The surface this nanobody covers belongs to a bacterial four helix bundle protein. It takes in the target's N-terminal tail, the start of the first helix, a loop in mid-chain with its flanking helix ends, and an aromatic stretch of the C-terminal helix.

Target sequence: MAKIERFEDLEVWQTSMKLCADIYKITNSELFSKDFGLKDQIRRSAVSVPSNISEGYERDSKRQFMYFLVIAKGSCGELRTQLKIARELNYIEEFVFSEINNQCVSTSKQLKGFINYLSTYKDKK

Starting nanobody: QLQLVESGGGLVQAGGSMRLSCAASRNAKVEFMGWHRQAPGKQRELVAKIGGKWIEYADSVKGRFTISRDNTKNTVYLQMNSLKVEDTAVYYCAALAGSDGELYWGQGTQVTVSS

Structure prediction before any mutation:
Amino acid sequence: MAKIERFEDLEVWQTSMKLCADIYKITNSELFSKDFGLKDQIRRSAVSVPSNISEGYERDSKRQFMYFLVIAKGSCGELRTQLKIARELNYIEEFVFSEINNQCVSTSKQLKGFINYLSTYKDKK
Amino acid sequence: QLQLVESGGGLVQAGGSMRLSCAASRNAKVEFMGWHRQAPGKQRELVAKIGGKWIEYADSVKGRFTISRDNTKNTVYLQMNSLKVEDTAVYYCAALAGSDGELYWGQGTQVTVSS
Repeated sequence: MAKIERFEDLEVWQTSMKLCADIYKITNSELFSKDFGLKDQIRRSAVSVPSNISEGYERDSKRQFMYFLVIAKGSCGELRTQLKIARELNYIEEFVFSEINNQCVSTSKQLKGFINYLSTYKDKK
Repeated sequence: QLQLVESGGGLVQAGGSMRLSCAASRNAKVEFMGWHRQAPGKQRELVAKIGGKWIEYADSVKGRFTISRDNTKNTVYLQMNSLKVEDTAVYYCAALAGSDGELYWGQGTQVTVSS
């Protein structure tokens, strides 16, 4: 098992980095790359996920970490929506969409689990 | 699926010490681990948890209990010192699995503190 001494050791960070790379790859396709607006937006959403995880981890407070994890989870939602738009426009094949959409859902579940477990017994859920 | 194996419970006199251990499955990535307890007729409550660089204790055990983690063994420990009759409970290990974001529980181990 890997040690958790820095944000790079977090599985959710590693998963979100791979997700980000996959988004950059599919947005270089012939049709997708020509939609500069959607390409730019979806890449920003993808980068935001691991960026907020790392920023939250570097804060000295559990509450700050939770705050940034919530932002990262919101970015997952934006990313999923933008993927669905790209699918509707036939920029990506259904198989590719399904694989990346499943990665987004998985990342969101991991973030939710972290947020929930970071809550103390004294805090209302 | 993540499996948690607890050990170390038993009977101890007030003022004594006891150490609980909980090992998680070797191939599991575990982000957070902790201990909860449930006394007869009471709700399950947090005792201590550890994750990343954060450690948290319930107020009732602060200064007496210490949670620690051995990442090479994927194991969390609860060192319980200056035990009180009020610490009598079933102690449950909990762990958050990184791969699915689900919270997993051990079967529990009884700790009984006699006066």

None of the variants ranked here has been made or tested, so their structures and binding effects are all predictions. Numbering runs sequentially along each chain and follows no antibody scheme. Each design makes one or more swaps in the baseline, meaning the best nanobody so far, and is compared with it.

What does G101E do to CDR3, where the glycine only grazes the target's K109, Q110 and G113? It is predicted to impair binding, and the starting nanobody remains the baseline. No reliable placement emerges for the variant, so there are no new contacts to interpret. A side chain may be hard to fit this near the helix, or the loop may need glycine's flexibility.

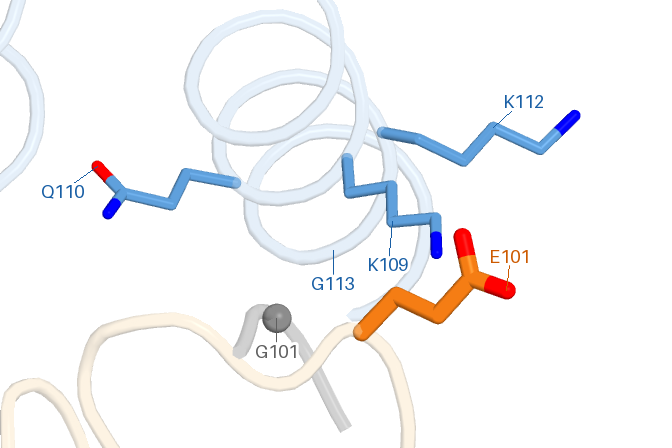
G101E is shown with the old residue in gray, the new one in orange, and the target's K109, Q110, K112 and G113 in blue. Throughout, dashed lines are the polar contacts of just the one model drawn; a bond that most other predictions lack is treated as absent in the text.

Can I50W matter, given that this CDR2 isoleucine has no lasting contact with the target? Predicted binding is stronger, and W50 joins the baseline. Its backbone hydrogen-bonds to the target's Y117, while the binder's V30, F32 and M33 gain contacts with the target's A2, I4 and M1, respectively. Some packing is lost elsewhere, but the larger ring may help seat the nanobody against the N-terminal tail.

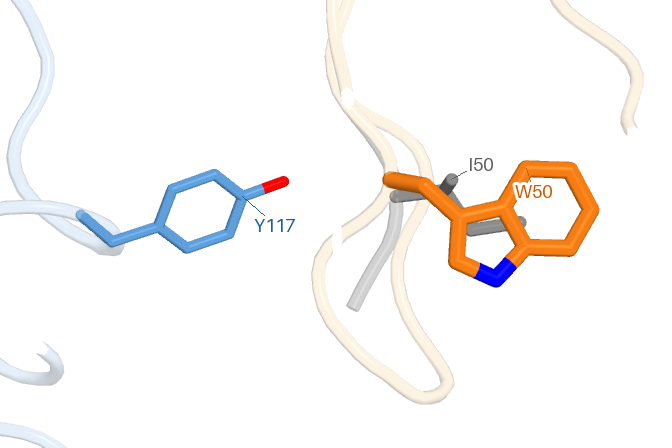
I50W is shown beside the target's Y117.

The binder's G98, in CDR3, hydrogen-bonds through its backbone to the target's Q110, so how does G98S fare? The modelled interface deteriorates sharply, and the glycine stays. The design cannot be placed on the target with confidence. Glycine reaches backbone angles that are costly even for serine, and the loop may rely on that freedom.

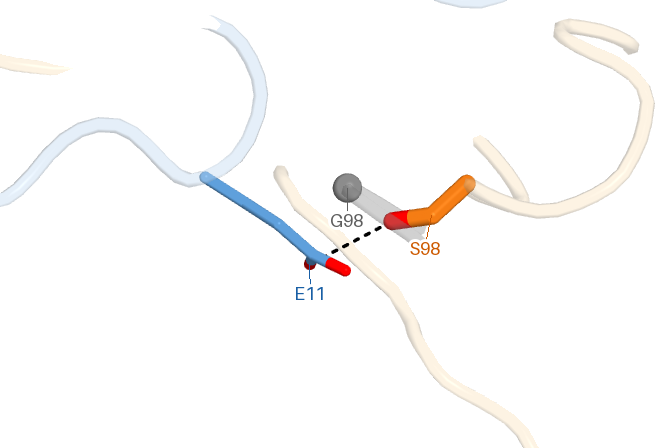
G98S appears with the target's E11.

What follows from V30Y in CDR1, where the valine forms a backbone-to-backbone hydrogen bond with the target's A2? The predicted effect is positive, and Y30 is carried forward. The same bond persists. The binder's V76 and L103 now rest against the target's M1 and Y117, respectively, while the binder's N71 lets go of M1. The tyrosine ring has no contact of its own that explains the gain.

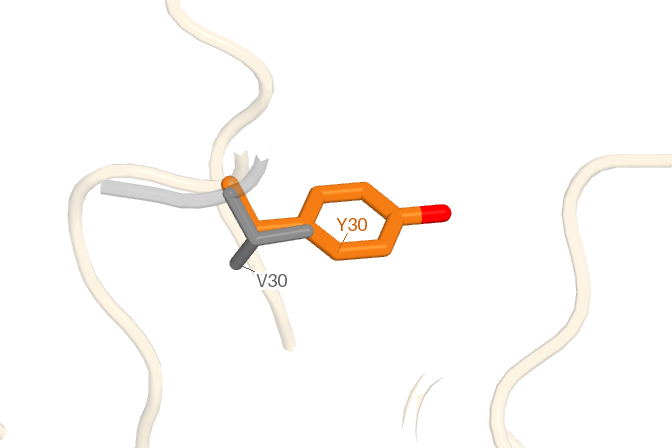
V30Y is shown with no target residue near enough to be drawn.

How does CDR3 respond to S99R, which replaces a serine whose backbone hydrogen-bonds to the target's E11 and Q110? Predicted binding is much weaker, so the serine is kept. The arginine's backbone bonds to the target's S106 instead, and the link between the binder's Y30 and the target's A2 disappears. Although the acidic E11 is nearby, no salt bridge forms, and the long side chain probably displaces the loop.

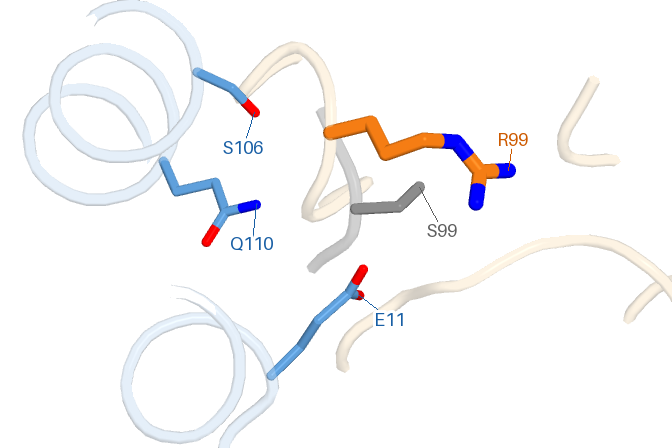
S99R is drawn with the target's E11, S106 and Q110.

In CDR2, K49 lies against the target's Y117 and hydrogen-bonds to its backbone and to the target's T120, so what happens with K49F? The swap is predicted to impair binding and is dropped. Phenylalanine packs against the target's K62, Y117 and L118, but the lysine's hydrogen bonds vanish, as does the one from the binder's W50 to Y117. Extra nonpolar contact apparently cannot replace a side chain that both packs and donates hydrogen bonds.

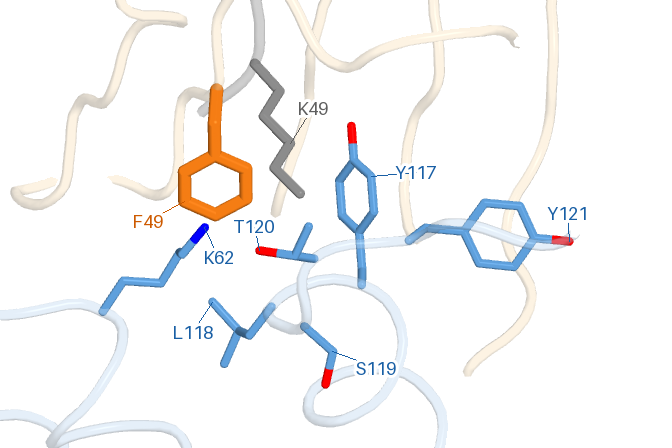
K49F is shown among the target's K62, Y117, L118, S119, T120 and Y121.

What comes of E56D, which shortens the CDR2 glutamate that forms a salt bridge with the target's K62? Predicted binding is about the same, and the baseline keeps E56. Aspartate makes the same bridge, probably because the flexible lysine can adjust to a shorter partner.

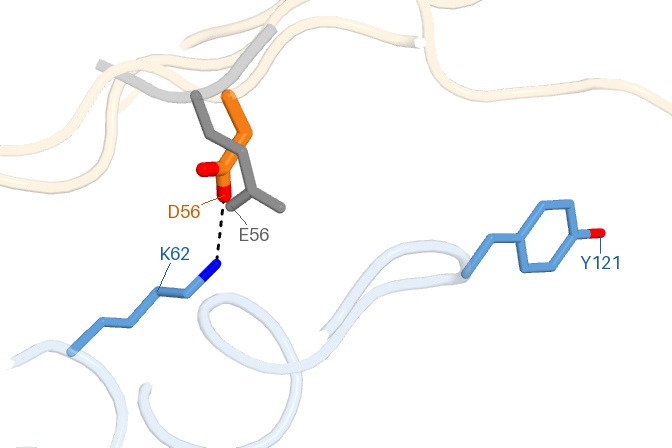
E56D appears with the target's K62 and Y121.

With Y30 now in the binder, what is the effect of W50I, which returns to isoleucine where the tryptophan's backbone bonds to the target's Y117? The predicted effect is strongly negative, and W50 stays. The variant has no dependable binding arrangement. Since the starting nanobody does dock with isoleucine here, the need for tryptophan may depend on the rest of the sequence.

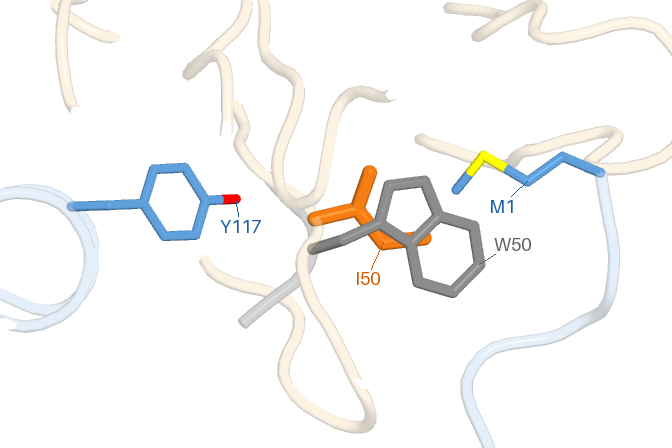
W50I is drawn with the target's M1 and Y117.

The binder's F32, in CDR1, packs against the target's I4, L10, F114 and Y117, so what happens when F32G removes its ring? The modelled interface improves, and G32 enters the baseline. Glycine only brushes Y117, and the nanobody shifts. Its E31 gains packing against the target's F114, while its Y30 and M33 lose contacts with the target's tail. The contacts alone do not explain the result, though removing the ring may let the surfaces settle together more comfortably.

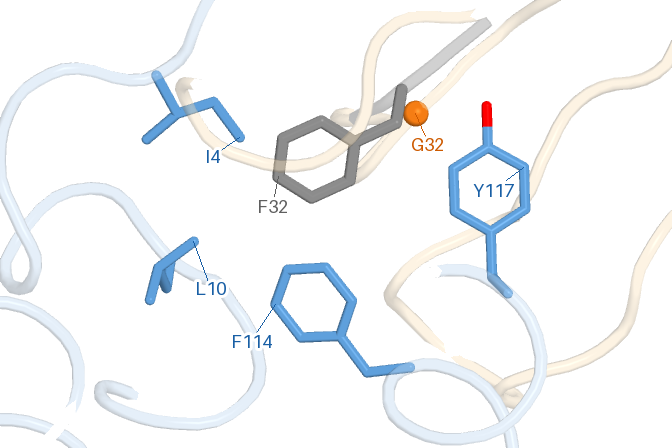
F32G is shown with the target's I4, L10, F114 and Y117.

What do I55T in CDR2 and A97N in CDR3 do together, when neither old residue is in steady contact with the target? The pair is predicted to improve binding, and both swaps are kept. Neither new residue makes a steady contact either, yet the nanobody shifts again. Its Y30 regains the backbone bond to the target's A2, and its E31 trades the target's F114 for I4 and E11. The effect is presumably indirect, through loop shape, and cannot be assigned to either swap alone.

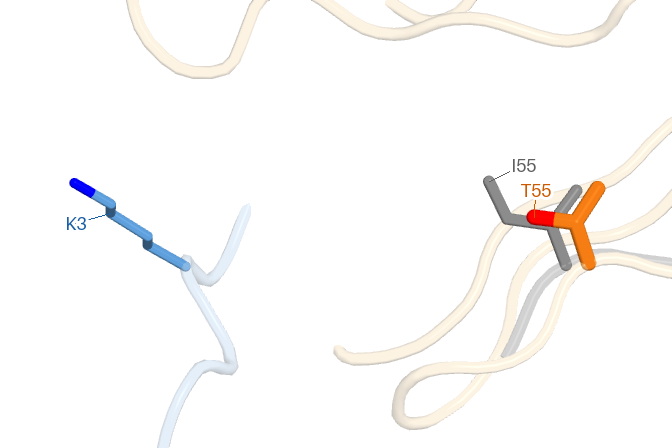
I55T is shown with the target's K3.

How does L96K play out in CDR3, where the leucine rests on the target's F114 and Y117? Predicted binding is far weaker, so the leucine remains. Lysine touches the same rings, but the binder's Y30 loses its bond to the target's A2, and the binder's E31 leaves the target's L10. The likely cost is that of drawing a charged group out of water and into a hydrophobic patch.

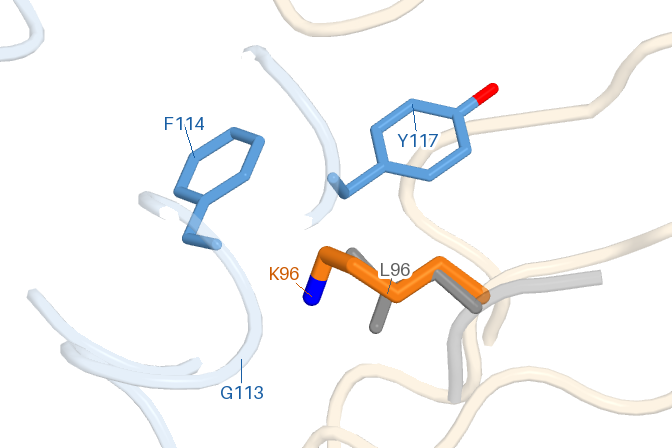
L96K appears with the target's G113, F114 and Y117.

What if E56T removes the charge from the glutamate that now pairs with the target's K62 and hydrogen-bonds to its T120? The predicted effect is roughly neutral, and E56 stays in the baseline. Threonine hydrogen-bonds to K62, which suggests that an uncharged polar partner can stand in for the salt bridge.

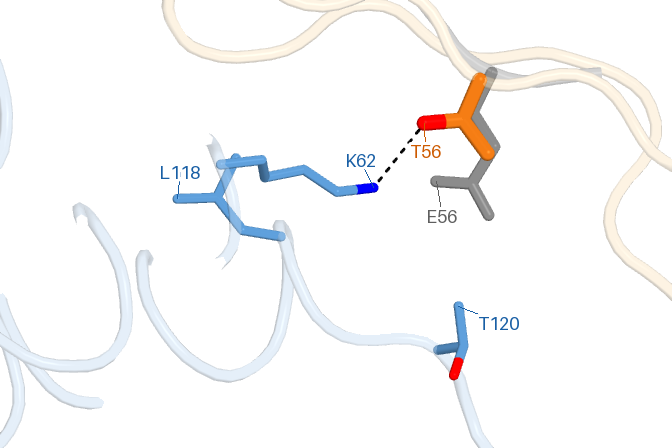
E56T is drawn with the target's K62, L118 and T120.

The binder's Y30 holds the target's A2 backbone to backbone, so how does a return to valine, Y30V, compare? The modelled interface improves, and V30 is carried forward. Valine keeps the bond and also packs against the target's M1. The earlier comparison at this position goes the other way, so the intervening swaps, which move the nanobody, have probably changed which side chain fits.

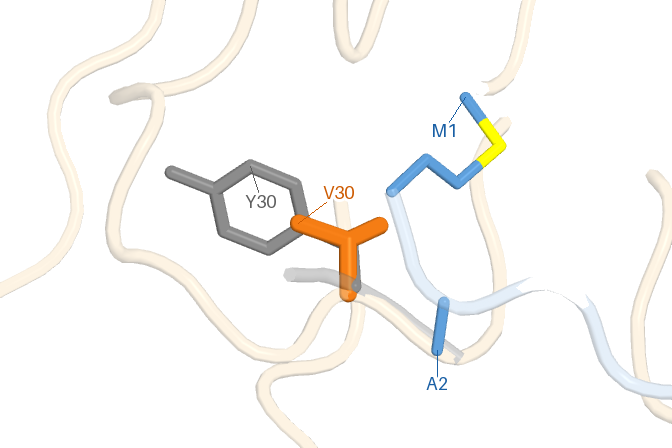
Y30V is shown beside the target's M1 and A2.

What does W50K do, now that the tryptophan lies against the target's M1 as well as bonding to its Y117? It is predicted to impair binding, and the baseline is unchanged. Lysine keeps the backbone bond to Y117 but loses the packing with M1. Contacts from the binder's E31 to the target's I4, and from the binder's S99 to the target's E11, also go. The broad ring therefore seems to supply something that the backbone bond alone does not.

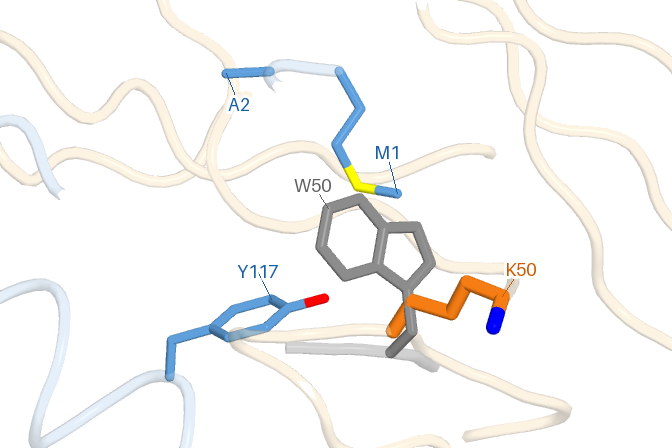
W50K appears with the target's M1, A2 and Y117.

How does E56D fare in this baseline, where the glutamate bridges to the target's K62 and both touches and hydrogen-bonds to its T120? Predicted binding is essentially unchanged, so E56 is retained. Aspartate keeps the salt bridge and gives up T120, implying that those extra contacts are worth little.

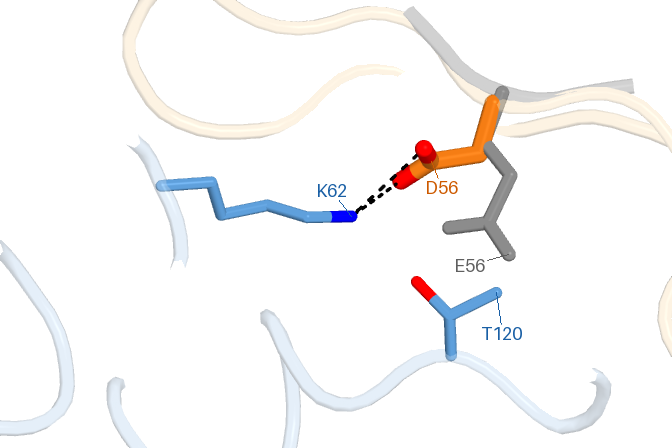
E56D is shown with the target's K62 and T120.

What happens when W50I and G98S come together, replacing the tryptophan that contacts the target's M1 and Y117 and the glycine that bonds to its Q110? Predicted binding is weaker, and neither swap is kept. The isoleucine retains only the backbone bond to Y117, while the serine leaves Q110 and touches the target's E11. The nanobody shifts, and its V30 and E31 lose their hold on the target's tail. Each swap is unfavorable alone in an earlier baseline, but their shares here cannot be separated.

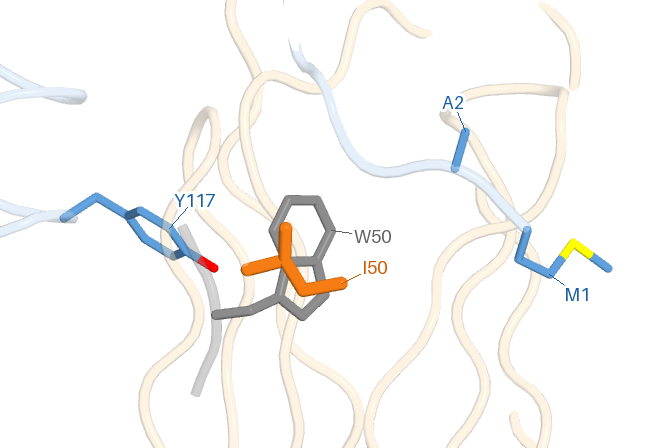
W50I is drawn with the target's M1, A2 and Y117.

What does reversing a charge with E56R do, where the glutamate engages the target's K62 and T120? The predicted effect is negative, and the glutamate stays. Arginine still touches T120 but brings a positive charge close to K62. Because aspartate and neutral threonine are both tolerated, repulsion is a likelier cause than the missing salt bridge.

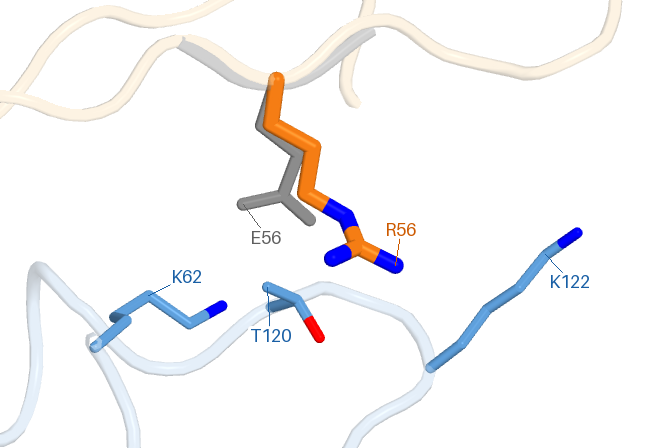
E56R appears with the target's K62, T120 and K122.

How does G101Y turn out, placing an aromatic ring where the glycine just skims the target's K109, Q110 and G113? The modelled interface deteriorates, and G101 is kept. Tyrosine packs against the target's E11, V12, Q110, G113 and F114 and hydrogen-bonds to the backbone of E11 and V12. However, the binder's G98 and S99 lose hydrogen bonds to the target's Q110 and E11, respectively, and the binder's K53 loses a salt bridge to the target's D60. As may be true of glutamate here, the added bulk seems to disturb how CDR3 sits.

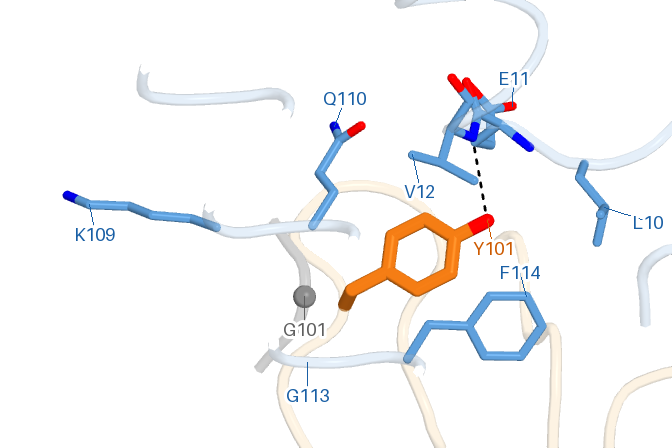
G101Y is shown among the target's L10, E11, V12, K109, Q110, G113 and F114.

The best design overall is the baseline reached with Y30V. It differs from the starting nanobody by F32G, I50W, I55T and A97N. Its predicted binding is far stronger than that of the start, and its interface is modelled with confidence.

Its sequence: QLQLVESGGGLVQAGGSMRLSCAASRNAKVEGMGWHRQAPGKQRELVAKWGGKWTEYADSVKGRFTISRDNTKNTVYLQMNSLKVEDTAVYYCAALNGSDGELYWGQGTQVTVSS

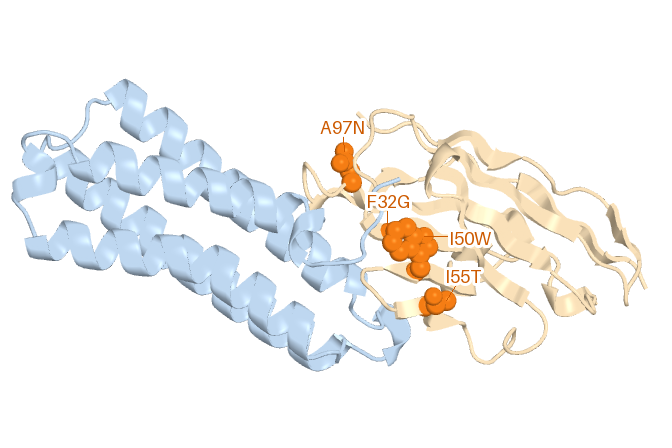
The whole complex is shown with the target in pale blue, the binder in pale orange, and the side chains that differ from the start as orange spheres.

Against this target, the predictions favor a binder that holds the C-terminal helix and the N-terminal tail at once. On the helix, the target's F114 and Y117 suit a nonpolar partner such as the binder's L96, with its L103 also resting on Y117. The binder's K49 adds packing and hydrogen bonds to the backbone at the helix end. At the tail, tryptophan is the preferred residue at binder position 50, joining the binder's V30 and M33 around the target's M1. Binder position 30 also pairs its backbone with the target's A2, and its best side chain depends on the surrounding sequence.

Near the target's middle loop, the binder's K53 and W54 make contacts that no swap here probes, while binder position 56 accepts an acidic or small polar residue facing the target's K62. The predictions also favor glycine over phenylalanine at binder position 32, T55 and N97 taken as a pair, and a CDR3 that stays small at G98, S99 and G101 near the target's E11 and Q110. They disfavor a positive charge at binder positions 56 and 96, phenylalanine at 49, isoleucine or lysine at 50, and added bulk in that CDR3 stretch, even when it brings new contacts.